Mutations in a nanobody against an AraC/XylS-type helix-turn-helix protein

The nanobody covered a mostly helical surface on its target, an HTH AraC/XylS-type domain-containing protein from Bacteroidota. An acidic stretch lay beside a patch of leucine, methionine and phenylalanine, bordered by lysines and a polar helix end. All structures and binding effects described here were computed, and none was measured.

Target sequence: MTNVIEETILPTILVSDIDNAKREGIYRMSDVQLMQKVYDYILDNLDKPLPTLKELSRIFGTNEYKLKYGFKYLFKTSIYQFYNIKRLKKAHLLIQQTTIQLKEIALMFGFTTYPNFSKAFKKLFGYSPNDIKRKL

Starting nanobody: EVQLVESGGGLVQAGGSLRLSCAASGFTLRHYMMYWYRQAPGKEREWVAAIINRRMPVYADSVKGRFTISRDNSKNTVYLQMNSLKPEDTAVYYCNVAPLLDDEPVKSYWGQGTQVTVSS

Predicted structure:
Amino acid sequence: MTNVIEETILPTILVSDIDNAKREGIYRMSDVQLMQKVYDYILDNLDKPLPTLKELSRIFGTNEYKLKYGFKYLFKTSIYQFYNIKRLKKAHLLIQQTTIQLKEIALMFGFTTYPNFSKAFKKLFGYSPNDIKRKL
Amino acid sequence: EVQLVESGGGLVQAGGSLRLSCAASGFTLRHYMMYWYRQAPGKEREWVAAIINRRMPVYADSVKGRFTISRDNSKNTVYLQMNSLKPEDTAVYYCNVAPLLDDEPVKSYWGQGTQVTVSS
């Protein structure tokens, strides 16, 4: 049922996965638009703790199962993993492109301590925040 | 094709204000981090401000409290409101974006710049 037209209309979503995920109701155009709104919400709120699936389902007027499975099928990652990876990747860009103190960058993305930020950062990138050259 | 076009520069007396705009085309700004840099004659380009999302503006120490970065996703545009301008703010101001392709070398796009001149 899902066709190539949906894939070409929604470039920010990997619509080819809609065919693979073929559960009725999960991947209708309205469900795709809903998961896009969740995607946008997460990126707009990287400085705050990620809401629980229950809280997100209430915010978006959906159930937890549709949210969990729909998001993972469309974006190939869990909501929490997406949130965590995006925080760290944006922090990496700030380190490379600004003069902001590393501790301040960690706080901006909701890491309560610098050691926790540094550990998560190193787990994702294989090197510490201090290893990034900060010249433009 | 990706383009960034700055506007709103000009000549202003010290203590005055200007609002710079950076209009983006060829991509949707919403999820990109947007940056303002400036370069005075004979100096290296320096970072001025960045905006991660609508609530996460950040500023270089030299402009904190005087400059405000904001974005209007419906107009695909980023702004830099510059208040209490000083002669030291005289520079060409550039906007910049880094694309979202996180696992590949990031291709950076720059505008052409807009001149800001602050007379004493």

Residues were numbered sequentially along each chain, without an antibody numbering scheme. Each mutant was built on and compared with the baseline, the best design up to that point, initially the starting nanobody.

Note on M33I+Y35H+D103Q: predicted binding went down sharply. In CDR1, Ile33 kept methionine's packing against target Lys90, Leu93 and Leu94, while position 103 in CDR3 made no steady contact in either form. His35 hydrogen-bonded to target Gln97 but gave up tyrosine's contact with Thr98, and binder Tyr37 and Asn96 each lost a hydrogen bond to Gln97. Disruption around this glutamine was a plausible cause.

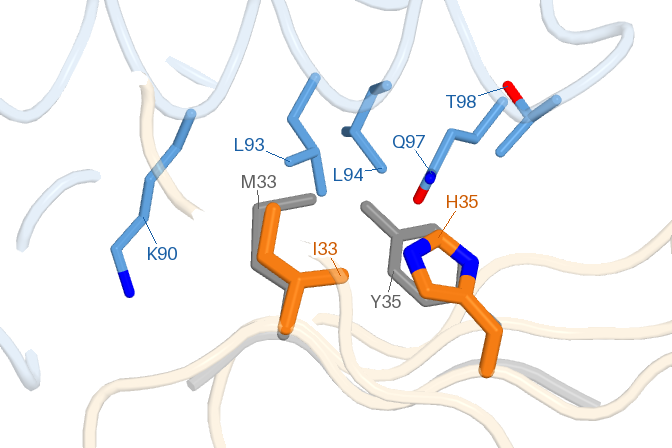
M33I and Y35H near target Lys90, Leu93, Leu94, Gln97 and Thr98, with old side chains gray, new ones orange and target residues blue. Only one of the repeated predictions is pictured each time, with dashes for its possible hydrogen bonds; the description keeps to bonds found in a majority of the models.

With D103Y+K107A+S108N, the modelled hold of the binder on the target loosened. None of these CDR3 positions had made a steady contact, and afterwards only Asn108 grazed target Gln97. Binder Asn96 lost its hydrogen bond to that glutamine, suggesting an indirect effect through the shape of the loop.

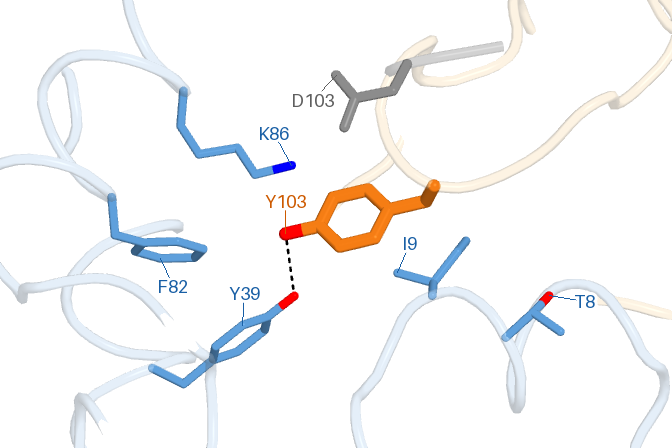
D103Y near target Thr8, Ile9, Tyr39, Phe82 and Lys86, with the old binder laid onto the new pose.

The computed grip of the N53T+L100H+V106I mutant neither tightened nor loosened appreciably. In CDR2, Thr53 lost asparagine's hydrogen bond to the backbone of target Asp44. In CDR3, His100 packed and hydrogen-bonded against target Lys90, which leucine had only brushed, and position 106 stayed out of steady contact. The gain and loss may have cancelled, and the baseline was kept.

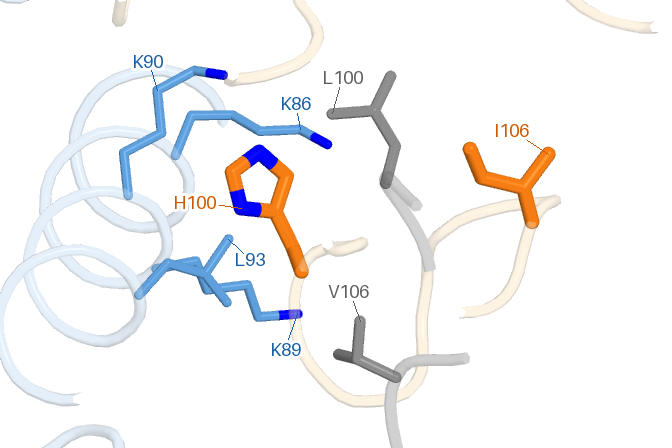
L100H and V106I near target Lys86, Lys89, Lys90 and Leu93, with the old binder laid onto the new pose.

Note on Y35W+N53Y+L100I: predicted binding fell steeply. No reliable pose emerged, so the new contacts were unknown. Binder Tyr35 had rested on target Gln97 and Thr98, Asn53 had bonded to the Asp44 backbone, and Leu100 had been peripheral. Larger rings at 35 and 53 may have crowded the interface, though neither was tested alone.

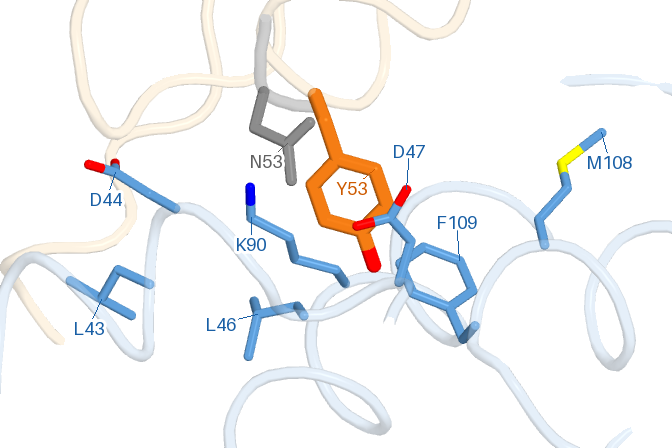
N53Y near target Leu43, Asp44, Leu46, Asp47, Lys90, Met108 and Phe109.

With M33R+R55G+D102Y, the expected hold weakened greatly. The complex could not be modelled with confidence. The mutations removed binder Arg55, which had hydrogen-bonded to target Asp44 and Asn45 and paired with Asp47, and binder Asp102, which had paired with target Lys86. They also put a positive charge where Met33 had met target Lys90 and two leucines, probably a poor setting for it.

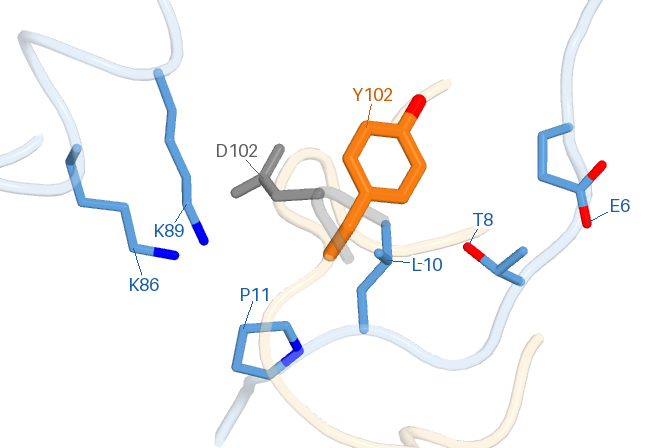
D102Y near target Glu6, Thr8, Leu10, Pro11, Lys86 and Lys89.

The predicted grip of the A50I+R55D+M56H mutant loosened considerably. This CDR2 mutant had no dependable pose. Binder Ala50 had made no steady contact, but Arg55 had formed a salt bridge with target Asp47, which aspartate would be expected to repel. Histidine was also a more polar replacement for binder Met56, which had lain against target Asp47, Met108 and Phe109.

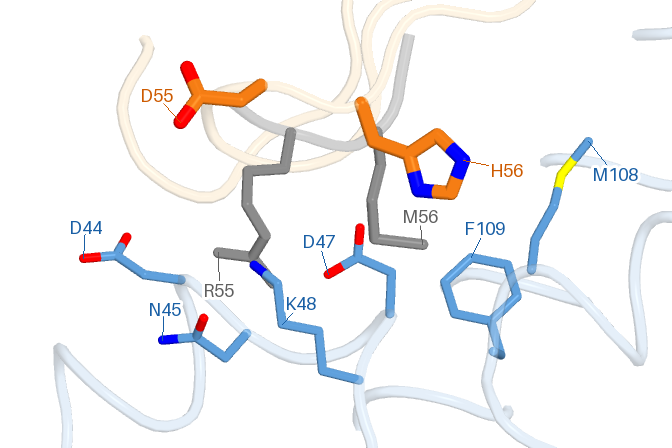
M56H and R55D near target Asp44, Asn45, Asp47, Lys48, Met108 and Phe109.

Note on N53Q+R55K+D102N: computed binding dropped a long way. Binder Lys55 retained the positive charge but none of arginine's contacts, suggesting that the reach and hydrogen bonding of the guanidinium group mattered. Gln53 lost the bond to the target's Asp44 backbone, and neutral Asn102 lost the salt bridge to target Lys86. The link from binder Asn96 to target Gln97 also disappeared.

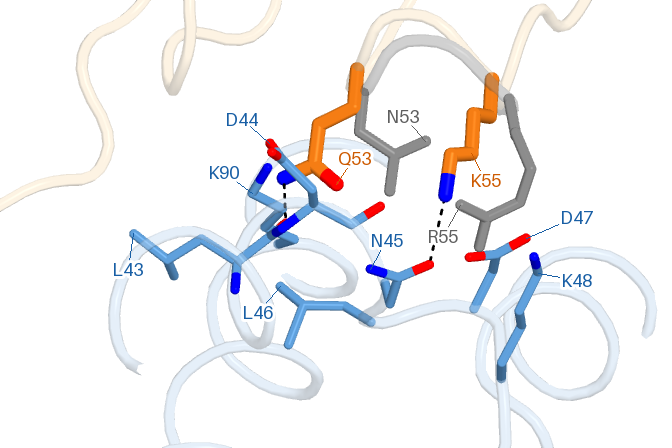
N53Q and R55K near target Leu43, Asp44, Asn45, Asp47, Lys48 and Lys90.

With V58R+A98G+D102M, the modelled hold was essentially unchanged. In a shifted pose, binder Arg58 kept valine's packing on target Ile100 and Met108 and added a salt bridge to target Glu104. Gly98 lost alanine's contact with target Leu93, while Met102 reached that leucine and gave up aspartate's pairing with Lys86. These exchanges appeared to balance, and the starting design remained the baseline.

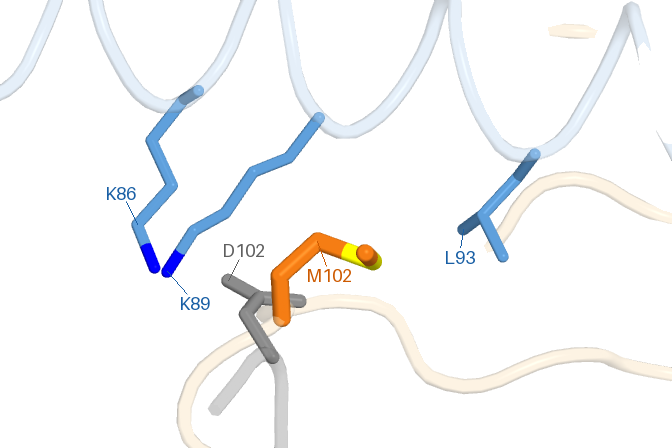
D102M near target Lys86, Lys89 and Leu93.

The computed grip of the H31Y+M33I+E104R mutant tightened, and it became the baseline. In CDR1, Tyr31 preserved histidine's contacts with target Asp40, Leu43 and Lys90, and added packing on Tyr39 and a hydrogen bond to Gln36. Ile33 matched methionine's contacts, and binder position 104 had no steady partner before or after. The pose shifted, and binder Asn53 bonded to the backbone of target Leu43. Tyrosine's longer reach was the likeliest explanation, though it was not isolated.

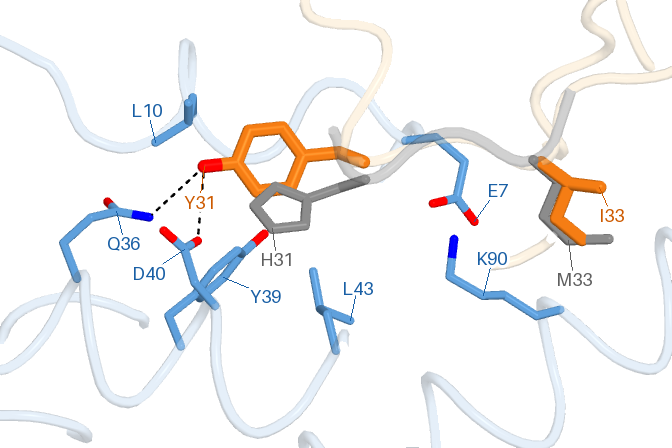
H31Y and M33I near target Gln36, Tyr39, Asp40, Leu43 and Lys90.

Note on Y32W+Y35R+D102S: predicted binding declined severely. The mutant yielded no trustworthy pose. In the baseline, binder Tyr32 had hydrogen-bonded to the backbone of target Glu7 and Thr8, Tyr35 had packed on Gln97 and Thr98, and Asp102 had paired with Lys89. All were replaced together, but this was another setback involving Tyr35, consistent with a close fit for its ring.

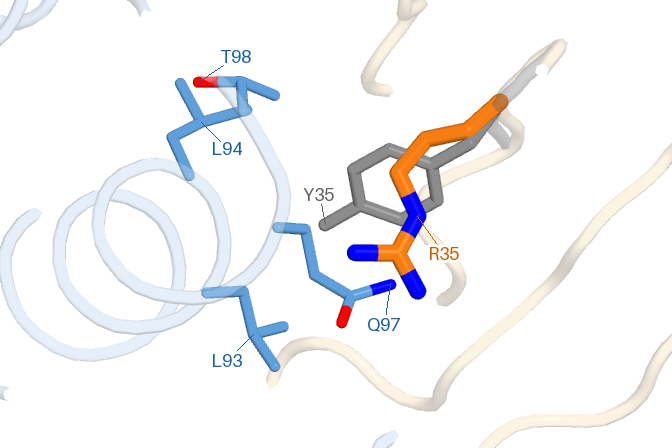
Y35R near target Leu93, Leu94, Gln97 and Thr98, with the mutant laid onto the earlier design's pose.

With M56R+V58L+D103T, the expected hold loosened drastically. Its placement on the target was uncertain. Binder Met56 and Val58 had covered the hydrophobic patch of target Ile100, Met108 and Phe109, whereas Asp103 had no steady partner. Since position 58 had accepted arginine in another mutant, a charge at 56 against this patch was the stronger suspect.

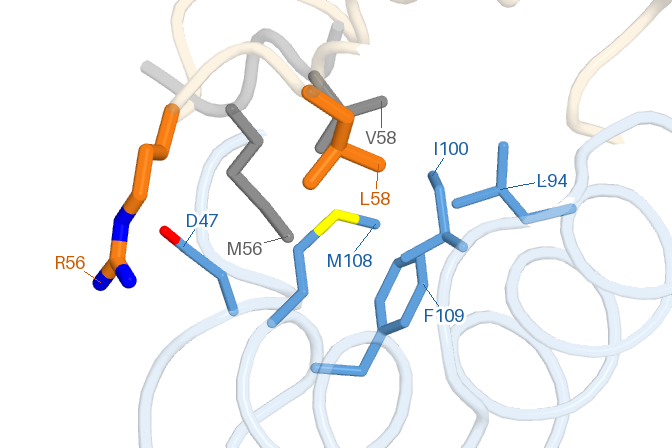
M56R and V58L near target Asp47, Leu94, Ile100, Met108 and Phe109.

The modelled grip of the Y31H+I33E+D103L mutant slackened greatly. Binder Glu33 formed a salt bridge with target Lys90 but abandoned Leu93 and Leu94. As the pose shifted, His31 lost all steady contact and binder Arg30 parted from target Asp40 and Asp44, although Asn53 gained hydrogen bonds. Position 103 remained unengaged. Histidine at 31 had bonded to the target in the starting design, so the charge at 33 seemed the more likely disturbance.

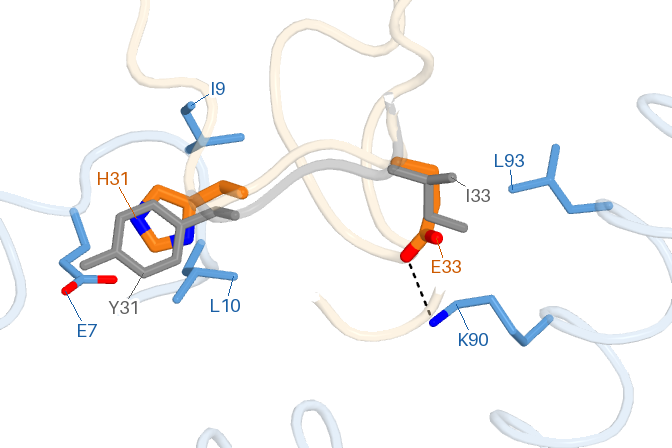
Y31H and I33E near target Glu7, Ile9, Leu10, Lys90 and Leu93, with the old binder laid onto the new pose.

Note on Y31K+D103Y+R104N: computed binding went down markedly. Binder Lys31 merely grazed target Lys90, forfeiting tyrosine's contacts with Gln36, Tyr39, Asp40 and Leu43. Positions 103 and 104 still made no steady contact. The pose moved, separating binder Asn53 from target Asp44 and breaking the bond from binder Asn96 to target Gln97. A flexible cation apparently could not stand in for the ring, although the CDR3 mutations may have contributed.

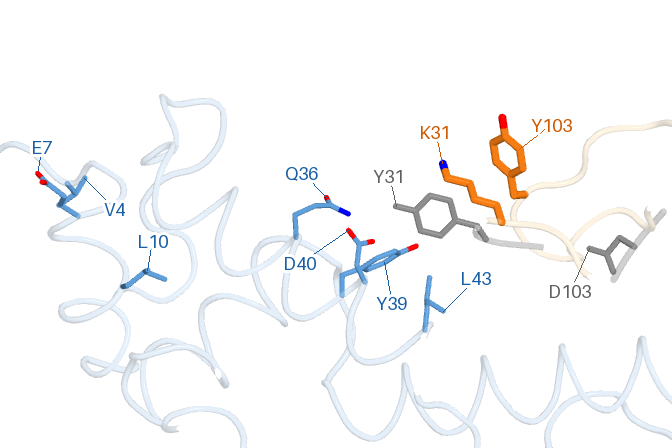
Y31K and D103Y near target Val4, Glu7, Leu10, Gln36, Tyr39, Asp40 and Leu43.

With N53T+P99L+L101E, the predicted hold tightened, and this mutant became the baseline. In CDR3, Leu99 packed against Val4 and Ile5 near the target's N-terminus, where proline had only brushed Glu7 and Leu93. Binder Leu100 gained contact with target Phe125 and Ala98 with Gln97, while Ile33 left Leu93. Glu101 had no steady partner, and leucine there had hardly touched the target. Thr53 stayed against target Asp44 but lost the bond to the Leu43 backbone. New hydrophobic packing by CDR3 probably supplied the gain, though no mutation was tested singly.

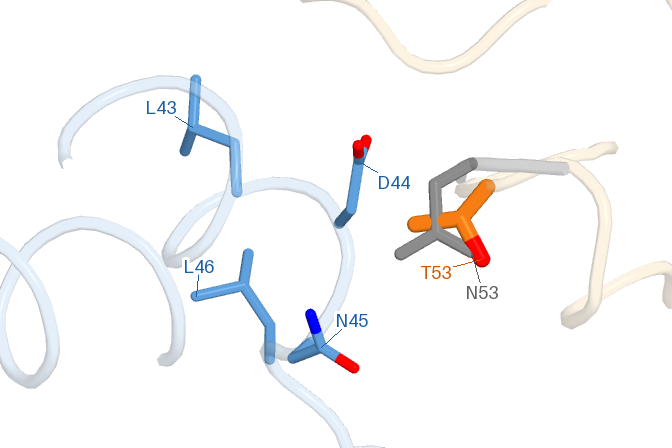
N53T near target Leu43, Asp44, Asn45 and Leu46.

The computed grip of the R30V+Y32I+I33R mutant loosened substantially. No credible pose was obtained. Valine could not reproduce the salt bridges from binder Arg30 to target Asp40 and Asp44, and arginine again placed a charge at 33, where isoleucine had packed on target Lys90 and Leu94. Binder Tyr32 had been only lightly engaged in this baseline, making it a weaker suspect.

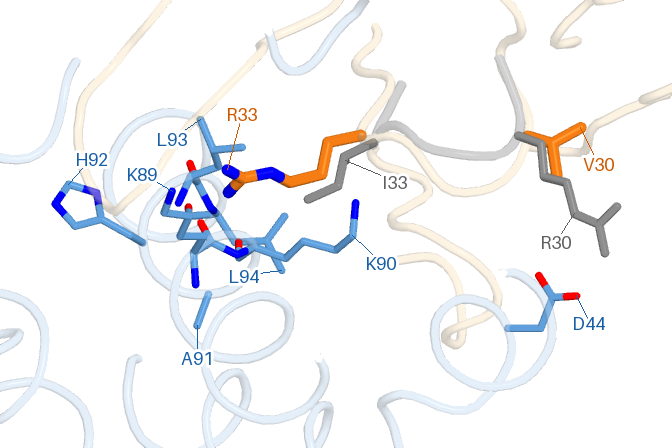
R30V and I33R near target Asp44, Lys89, Lys90, Leu93 and Leu94, with the mutant laid onto the earlier design's pose.

The best design carried H31Y+M33I+N53T+P99L+L101E+E104R. It had a confidently modelled interface and was predicted to bind far better than the starting nanobody.

Final nanobody: EVQLVESGGGLVQAGGSLRLSCAASGFTLRYYIMYWYRQAPGKEREWVAAIITRRMPVYADSVKGRFTISRDNSKNTVYLQMNSLKPEDTAVYYCNVALLEDDRPVKSYWGQGTQVTVSS

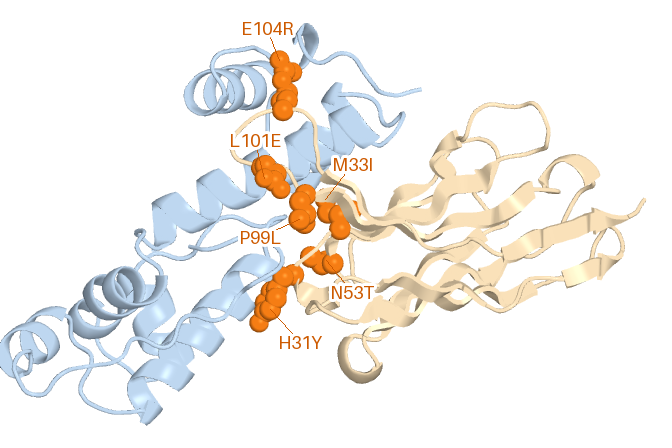
The final complex, with the target pale blue, the binder pale orange and side chains that differ from the start as orange spheres.

The predictions favored arginines at binder positions 30 and 55, facing target Asp40, Asp44 and Asp47, and tyrosine at 31, reaching Gln36 and Tyr39. They favored uncharged, hydrophobic side chains at binder 33, 52 and 56 over target Leu94, Met108 and Phe109, and leucines at 99 and 100 against target Val4, Ile5, Leu93 and Phe125. Binder Tyr35, Tyr37 and Asn96 stayed gathered around target Gln97, with framework Trp47 against Thr98 to Ile100. Positions 53, 58 and 102 tolerated some substitutions. With the caveat that mutations always came in groups, the predictions argued against a charge at 33, a polar residue at 56, lysine at 31, and replacing Tyr35 or Arg55. Every mutant that replaced binder Asp103 also fared worse, which its own contacts did not explain.